Engineer: The target is a bacterial nucleotidyltransferase domain-containing protein: MNIAKSKIKRRKSSVFRYKVIRKIRERISEYRPDKVYLFGSYARGEADELSDIDLVVIKETGEAFFDRIRHILKILDLNRAVDVLVYTPLEFQEMLQRENAFAEMILEEGILIYGR

The starting binder is this nanobody: QVQLVESGGGSVQAGGSLRLSCAASGVDGQFQYMGWFRQAPGKQREFVAAIHLRYGFPYYADSVKGRFTITRDNAKNTMYLQMDSLKPEDTAVYYCNAIEIGPEGEMEDYWGQGTQVTVSS

Folding the sequences together gives this model.
Amino acid sequence: MNIAKSKIKRRKSSVFRYKVIRKIRERISEYRPDKVYLFGSYARGEADELSDIDLVVIKETGEAFFDRIRHILKILDLNRAVDVLVYTPLEFQEMLQRENAFAEMILEEGILIYGR
Amino acid sequence: QVQLVESGGGSVQAGGSLRLSCAASGVDGQFQYMGWFRQAPGKQREFVAAIHLRYGFPYYADSVKGRFTITRDNAKNTMYLQMDSLKPEDTAVYYCNAIEIGPEGEMEDYWGQGTQVTVSS
Repeated sequence: MNIAKSKIKRRKSSVFRYKVIRKIRERISEYRPDKVYLFGSYARGEADELSDIDLVVIKETGEAFFDRIRHILKILDLNRAVDVLVYTPLEFQEMLQRENAFAEMILEEGILIYGR
Repeated sequence: QVQLVESGGGSVQAGGSLRLSCAASGVDGQFQYMGWFRQAPGKQREFVAAIHLRYGFPYYADSVKGRFTITRDNAKNTMYLQMDSLKPEDTAVYYCNAIEIGPEGEMEDYWGQGTQVTVSS
């Protein structure tokens, strides 16, 4: 295997070694999102025990913006800080079509931890 | 003690502009989000706009997209809402809201006292 490919694969797959990431994946299934991306320090391989967990959740929903966040935080029920944003598929697609820097960063640096 | 103080409300004619400010004080933690809600008499409080404080990305209700712009100044712990092309249906009390996610995952809402915006036709 090429060294560059091995480093990329190892970095992305290594996030599932974190117990908290596996717990998130298991619990978020109750919400039935389309996709969940991990980003920030966990995705970059720079996380420690004090690092925030940064998530983007793609889910078709009619809930208001902050109610989506409240809903996810209840489902996750973690004993630590989680920074989460919830977009519908249409909202995220529109951000990408407008070349929104955040949405582009999620596709470039984010690790898909749930969904296809 | 966390306090959120809105300012910048007032009366304008349709088509006019106002700029709201929300200053946060007494913050020992960090807010993940700040936003604006509004409530017209006899109506439910409704979402207007939000901004993620760390990454600065805004989100808007459909009714205000293209007319309102939310921004932040983290150095001053202040959030702004620039309201352009105002319509009579924008008349409401506007509330600043902030959300803090604590170190144990606890979610805390904070609300300001509100500032009146009146748009006459």

Analyst: All structures and binding effects here are computed rather than measured, so they may be mistaken.

Engineer: The first step is Q30R in the binder's CDR1, where Gln30 has no steady contact with the target. Does the variant show enhanced affinity over the starting sequence?

Analyst: No, predicted affinity is comparable. Arg30 only grazes target Ala81, so the added length and charge seem to find little use. Gln30 stays.

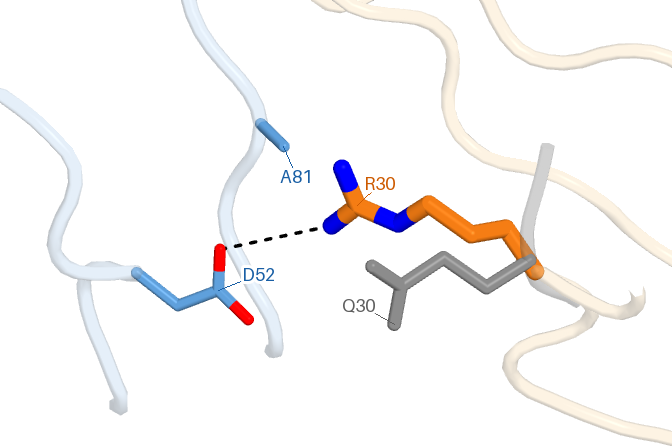
Close-up of Q30R, with the old side chain in gray, the new one in orange, and target Asp52 and Ala81 in blue. The close-ups each come from a single predicted structure, whose polar contacts are dashed; the discussion ignores those that don't recur across predictions.

Engineer: In CDR3, Glu104 brushes target Leu78, Asn79 and Arg80. What happens to binding in the E104Q variant?

Analyst: It is predicted to stay put. Gln104 makes the same faint contacts, which suggests that the negative charge contributes little despite the nearby arginine. The parent sequence, meaning the best design so far, is unchanged.

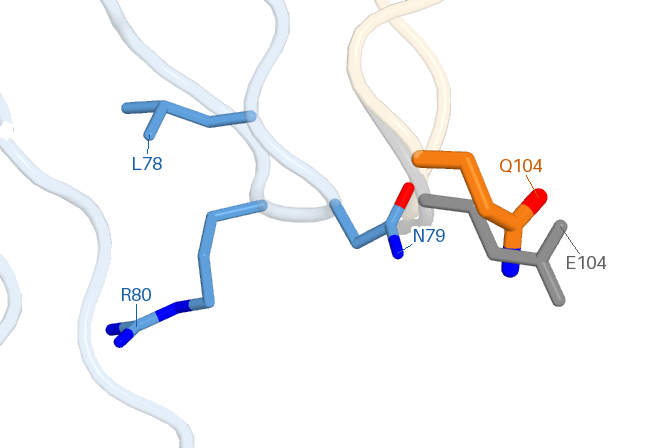
Close-up of E104Q with target Leu78, Asn79 and Arg80.

Engineer: Phe57 in CDR2 rests against target Phe102. Any binding penalty from F57P?

Analyst: None; it's a large predicted bonus. Pro57 lies against target Met95 and Asn100 instead. Binder Tyr55 gains contact with target Leu85, and binder Asn97 with target Phe66, although the salt bridge from binder Arg54 to target Asp54 disappears. Proline restricts the backbone, so it may hold CDR2 in a shape that better fits this largely hydrophobic surface. F57P joins the parent sequence.

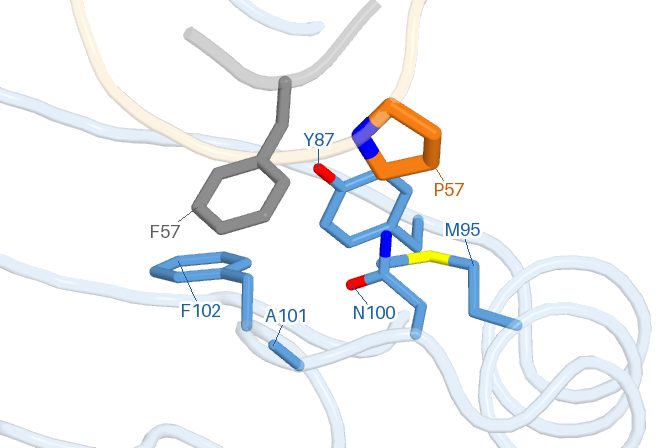
Close-up of F57P with target Tyr87, Met95, Asn100, Ala101 and Phe102.

Engineer: Its neighbour Gly56 lightly touches target Tyr87 and Phe102. Briefly: G56V and binding?

Analyst: Impairs it severely, by prediction. Val56 packs against target Leu85 and Phe102, but binder Tyr55 loses that same leucine and binder Tyr33 loses target Phe65. The branched side chain may crowd Tyr55, or disfavor a backbone bend that glycine allows. Gly56 is kept.

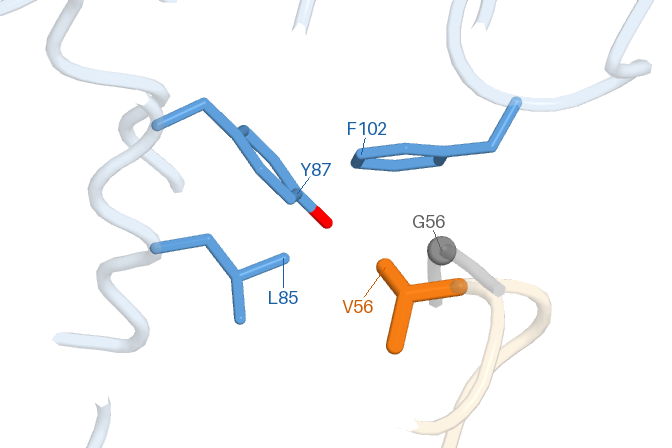
Close-up of G56V with target Leu85, Tyr87 and Phe102.

Engineer: Tyr33 in CDR1 sits against target Phe65, Phe66 and Ile69 and hydrogen-bonds to the backbone of target Val84. Does Y33R enhance affinity over the parent sequence?

Analyst: No, predicted affinity is greatly diminished. Arg33 keeps the hydrogen bond and the contacts with target Phe66 and Ile69, and adds a salt bridge to target Asp83, but it loses Phe65. The ion pair probably cannot repay the cost of replacing an aromatic ring with a charge in a hydrophobic patch. Tyr33 stays.

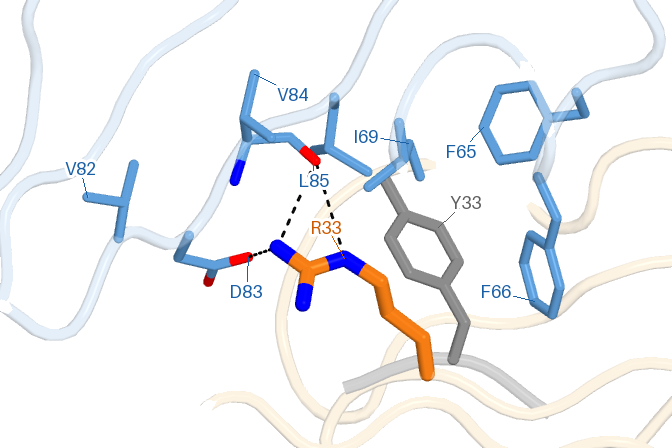
Close-up of Y33R with target Phe65, Phe66, Ile69, Asp83 and Val84 among the residues drawn.

Engineer: Pro103 in CDR3 shares a backbone-to-backbone hydrogen bond with target Ala81. What happens to binding with P103Y?

Analyst: It is expected to hold level. The bond is lost, and Tyr103 only skims target Asn79, Arg80 and Ala81. That bond appears dispensable, and the ring finds no snug site on this target loop. The substitution is not carried forward.

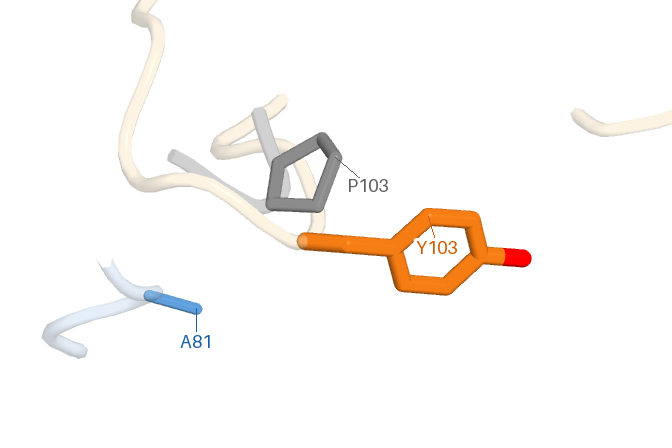
Close-up of P103Y with target Ala81.

Engineer: Tyr59 in CDR2 packs against target Phe65 and Glu91 and hydrogen-bonds to target Arg68 and Glu91. Ile99 in CDR3 contacts target Phe66. Any penalty from Y59K together with I99L?

Analyst: Yes, a predicted penalty. Lys59 keeps target Phe65 and forms a salt bridge with Glu91, but brings its positive charge close to Arg68. Leu99 leaves target Phe66 and merely grazes Ile69 and Arg70, while binder Tyr33 loses target Phe65. Repulsion and looser packing could both matter, and this step cannot separate them. Neither substitution is kept.

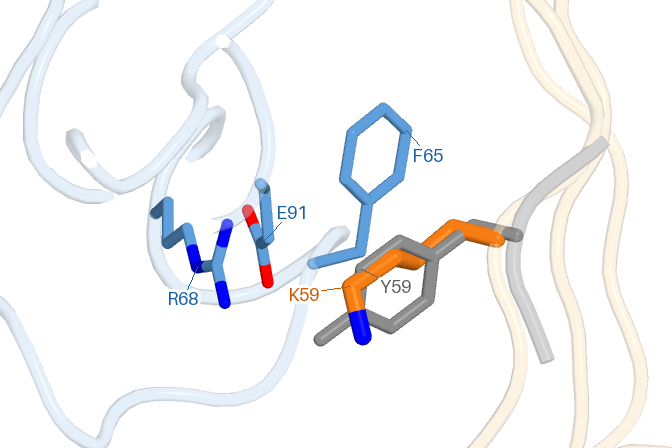
Close-up of Y59K with target Phe65, Arg68 and Glu91.

Engineer: Back to binder Tyr33, with its ring against target Phe65, Phe66 and Ile69 and its bond to Val84. Briefly: Y33T and binding?

Analyst: Impairs it, in the prediction. Thr33 retains only target Phe66, and binder Pro103 and Gly105 lose their backbone bonds to target Ala81 and Arg80. New contacts elsewhere, including a hydrogen bond from binder Asn97 to target Arg70, do not compensate. Threonine is probably too short to span the patch, so the tyrosine remains.

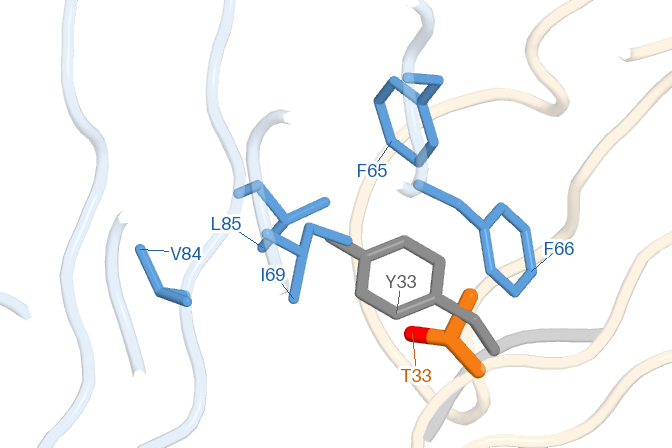
Close-up of Y33T with target Phe65, Phe66, Ile69, Val84 and Leu85.

Engineer: Q30R comes up again, now with Pro57 in the binder. Gln30 still has no steady target partner. Does this variant show enhanced affinity over the parent sequence?

Analyst: Yes, predicted affinity is enhanced. Yet Arg30 has no steady partner either, binder Asn97 loses target Phe66, and binder Gly105 loses its backbone bond to target Arg80. The contacts do not explain the gain. Q30R enters the parent sequence, and its earlier neutral result suggests that its effect depends on the rest of the binder.

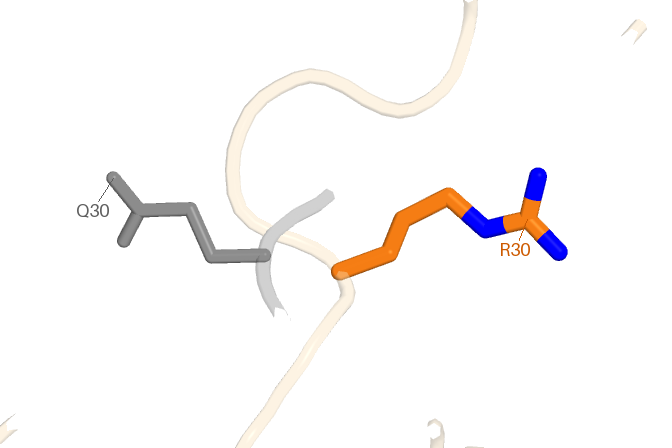
Close-up of Q30R, with no target residue near enough to be drawn.

Engineer: Binder Tyr59 engages target Phe65, Arg68 and Glu91, while Gly105 in CDR3 skims target Asn79, Arg80 and Ala81. What happens to binding with Y59K plus G105N?

Analyst: It is predicted to go down. Asn105 packs against target Leu73 and Val82 and hydrogen-bonds to the target backbone at Leu78, Arg80 and Val82, and binder Met107 reaches target Ile69. Lys59 again pairs with target Glu91 but sits near the like-charged Arg68. The lysine is a reasonable suspect, being common to both losing pairs, but neither pair isolates it. Both substitutions are dropped.

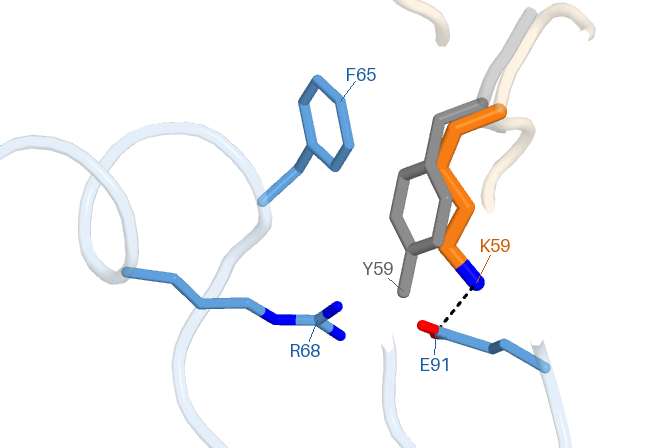
Close-up of Y59K with target Phe65, Arg68 and Glu91.

Engineer: Binder Glu104 makes only glancing contact with target Asn79 and Arg80. Any binding penalty from E104W?

Analyst: None predicted, and no bonus either. Trp104 leans on target Asn79, and binder Gly105 regains its backbone bond to target Arg80. Glutamate, glutamine and tryptophan fare alike here, so the position probably lies at a tolerant edge of the interface. Glu104 stays.

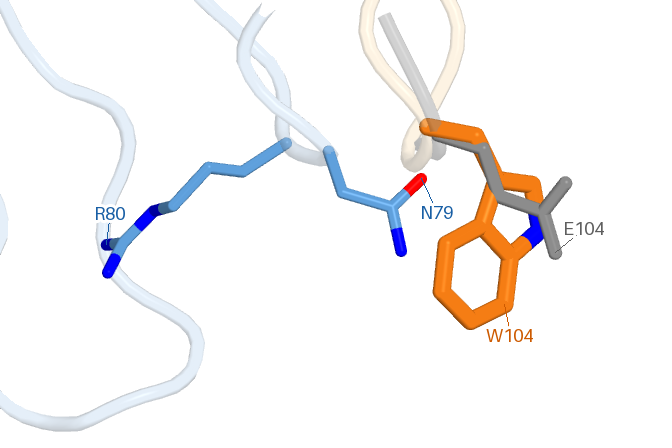
Close-up of E104W with target Asn79 and Arg80.

Engineer: In CDR2, Tyr55 nestles against target Phe39, Leu85 and Phe102, and Tyr59 meets target Phe65, Arg68 and Glu91. Briefly: Y55N with Y59H, and binding?

Analyst: Impairs it heavily, as modelled. Asn55 keeps target Phe39 and Phe102 but loses Leu85. His59 keeps target Phe65 but loses the hydrogen bonds to Arg68 and Glu91. Both replacements are shorter than tyrosine and plausibly fall short of its partners, though the share of each in the loss is unknown. Both tyrosines remain.

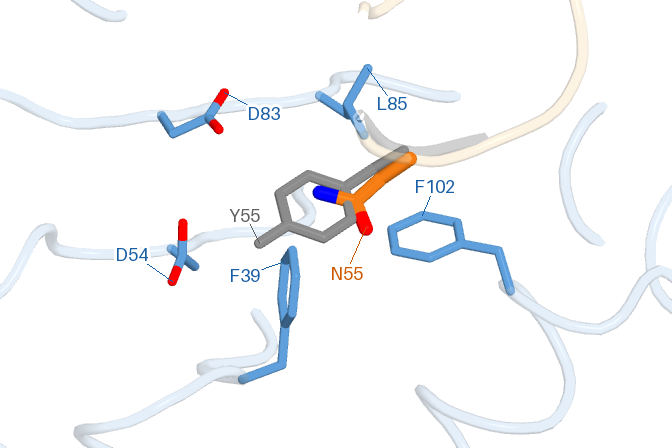
Close-up of Y55N with target Phe39, Asp54, Asp83, Leu85 and Phe102.

Engineer: Gly35 in CDR1 just reaches target Phe66, and Gly102 in CDR3 brushes target Arg80 and Ala81. Does G35R with G102L enhance affinity over the parent sequence?

Analyst: No, computed affinity is diminished. Arg35 packs against target Phe66, while Leu102 finds no steady partner. Binder Met107 gains target Ile69, but binder Phe37 loses target Phe66, and binder Phe47 and Ala50 lose target Phe65. A bulky, charged residue may be wedging the hydrophobic core apart, though the leucine could also contribute. Neither is adopted.

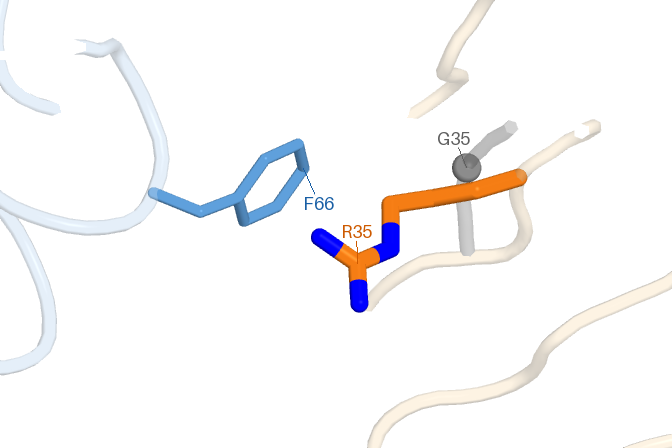
Close-up of G35R with target Phe66.

Engineer: Ala50 in CDR2 lies against target Phe65 and Phe66. What happens to binding in the A50L variant?

Analyst: It is predicted to fall sharply. Leu50 touches the same rings, but the binder's framework residue Phe47 loses target Phe65. Alanine probably fills the available space already, so extra bulk disturbs the fit even when it is hydrophobic. Ala50 is kept.

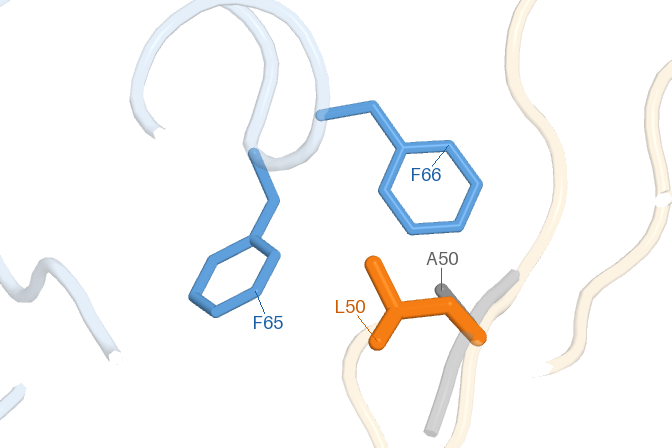
Close-up of A50L with target Phe65 and Phe66.

Engineer: In CDR3, Ile99 rests on target Phe66, and Gly102 grazes target Arg80 and Ala81. Any penalty from I99V with G102T?

Analyst: None; the prediction is a bonus. Val99 and Thr102 keep those same contacts, and the changes appear around them. Binder Ile101 gains target Ala81 and binder Met107 gains target Phe66 and Ile69, while binder Tyr59 stops packing against target Glu91 but keeps its hydrogen bond. CDR3 may settle more closely onto the target, though neither substitution can be credited alone. Both join the parent sequence.

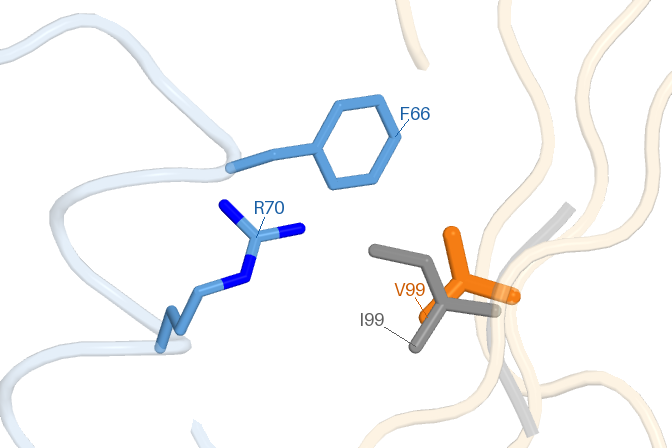
Close-up of I99V with target Phe66 and Arg70.

Engineer: Binder Pro103 still has its backbone bond to target Ala81. Briefly: P103I and binding?

Analyst: No appreciable effect is predicted. Ile103 gives up the bond and lightly touches target Asn79, Arg80 and Ala81, much as tyrosine does. This again suggests a permissive position with little to gain from bulk. Pro103 stays.

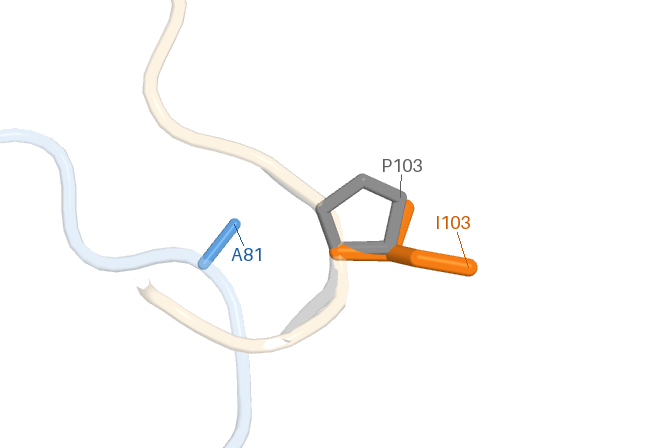
Close-up of P103I with target Ala81.

Engineer: Binder Pro57 now rests on target Met95, and binder Pro103 bonds to the backbone of target Ala81. Does P57W with P103S show enhanced affinity over the parent sequence?

Analyst: No, modelled affinity is diminished. Trp57 spreads across target Tyr87, Met95 and Asn100, Ser103 makes a backbone bond with target Arg80 instead, and binder Ile101 shifts from target Ala81 to Val82. Since position 103 tolerates other residues and proline outdoes phenylalanine at 57, losing the constraint of Pro57 is the likelier cause, though this pair cannot prove it. Both prolines remain.

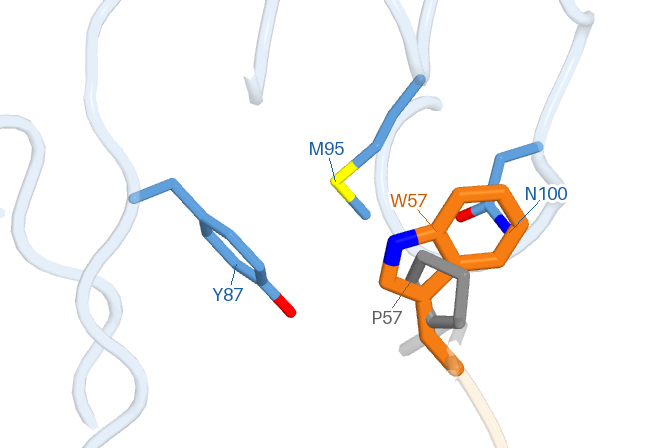
Close-up of P57W with target Tyr87, Met95 and Asn100.

Engineer: Binder Tyr33 engages target Phe65, Phe66, Ile69 and the Val84 backbone, and binder Tyr55 covers target Phe39, Leu85 and Phe102. What happens to binding with Y33G plus Y55R?

Analyst: It is expected to drop steeply. Gly33 scarcely reaches target Phe66, binder Phe37 and Phe47 lose that ring, and binder His52 no longer packs against target Asp83. Arg55 keeps the tyrosine's partners and adds salt bridges to target Asp54 and Asp83, and binder Arg54 also pairs with Asp83. The new ion pairs apparently cannot offset the lost core packing. That fits the other substitutions at 33, but Arg55 may carry its own cost. Neither is kept.

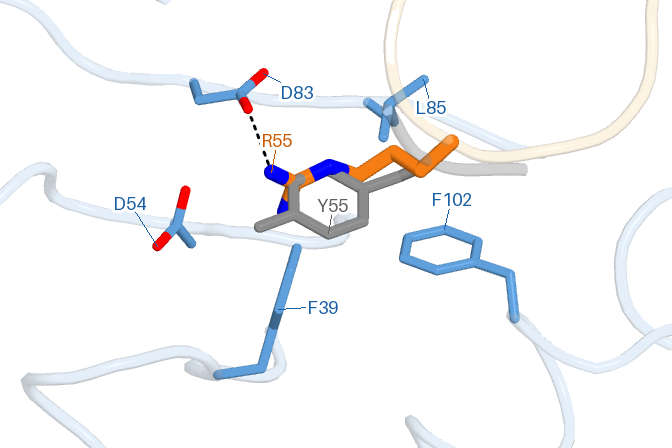
Close-up of Y55R with target Phe39, Asp54, Asp83, Leu85 and Phe102.

Engineer: Which design comes out best overall?

Analyst: The one carrying Q30R, F57P, I99V and G102T. Its predicted binding is far better than that of the starting nanobody, and its interface is modelled with confidence.

Its sequence is: QVQLVESGGGSVQAGGSLRLSCAASGVDGRFQYMGWFRQAPGKQREFVAAIHLRYGPPYYADSVKGRFTITRDNAKNTMYLQMDSLKPEDTAVYYCNAVEITPEGEMEDYWGQGTQVTVSS

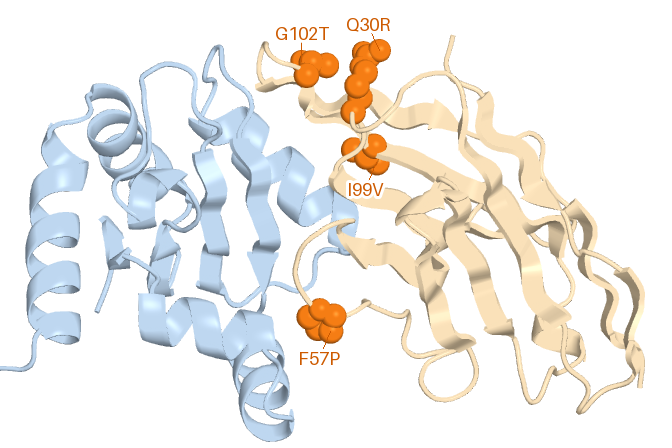
The whole final complex, with the target in pale blue, the binder in pale orange, and side chains that differ from the start as orange spheres.

Engineer: What does this target want from a binder?

Analyst: The predictions favor a close hydrophobic fit around the target helix bearing Phe65, Phe66 and Ile69. Binder Tyr33 supplies both a ring and a hydrogen bond to the target backbone, supported by binder Phe37, Phe47, Val99, Met107 and a small Ala50. In CDR2 they favor Tyr55 against target Phe39, Leu85 and Phe102, followed by Gly56 and Pro57, which probably set the loop's shape. Binder Tyr59 suits a mixed site, packing against target Phe65 while hydrogen-bonding to both Arg68 and Glu91. Binder His52 and Asp109 add polar links to target Asp83 and Arg70 respectively, though no step tests them.

The predictions argue against replacing Tyr33 or enlarging binder positions 50 and 56. Less certainly, since the evidence comes from pairs, they disfavor arginine at 35, lysine at 59 and shortening the CDR2 tyrosines. Binder positions 103 and 104 tolerate change without benefit, and Arg30 helps in the Pro57 background for no visible reason. Throughout, they favor preserving the aromatic core over adding contacts or salt bridges at its expense.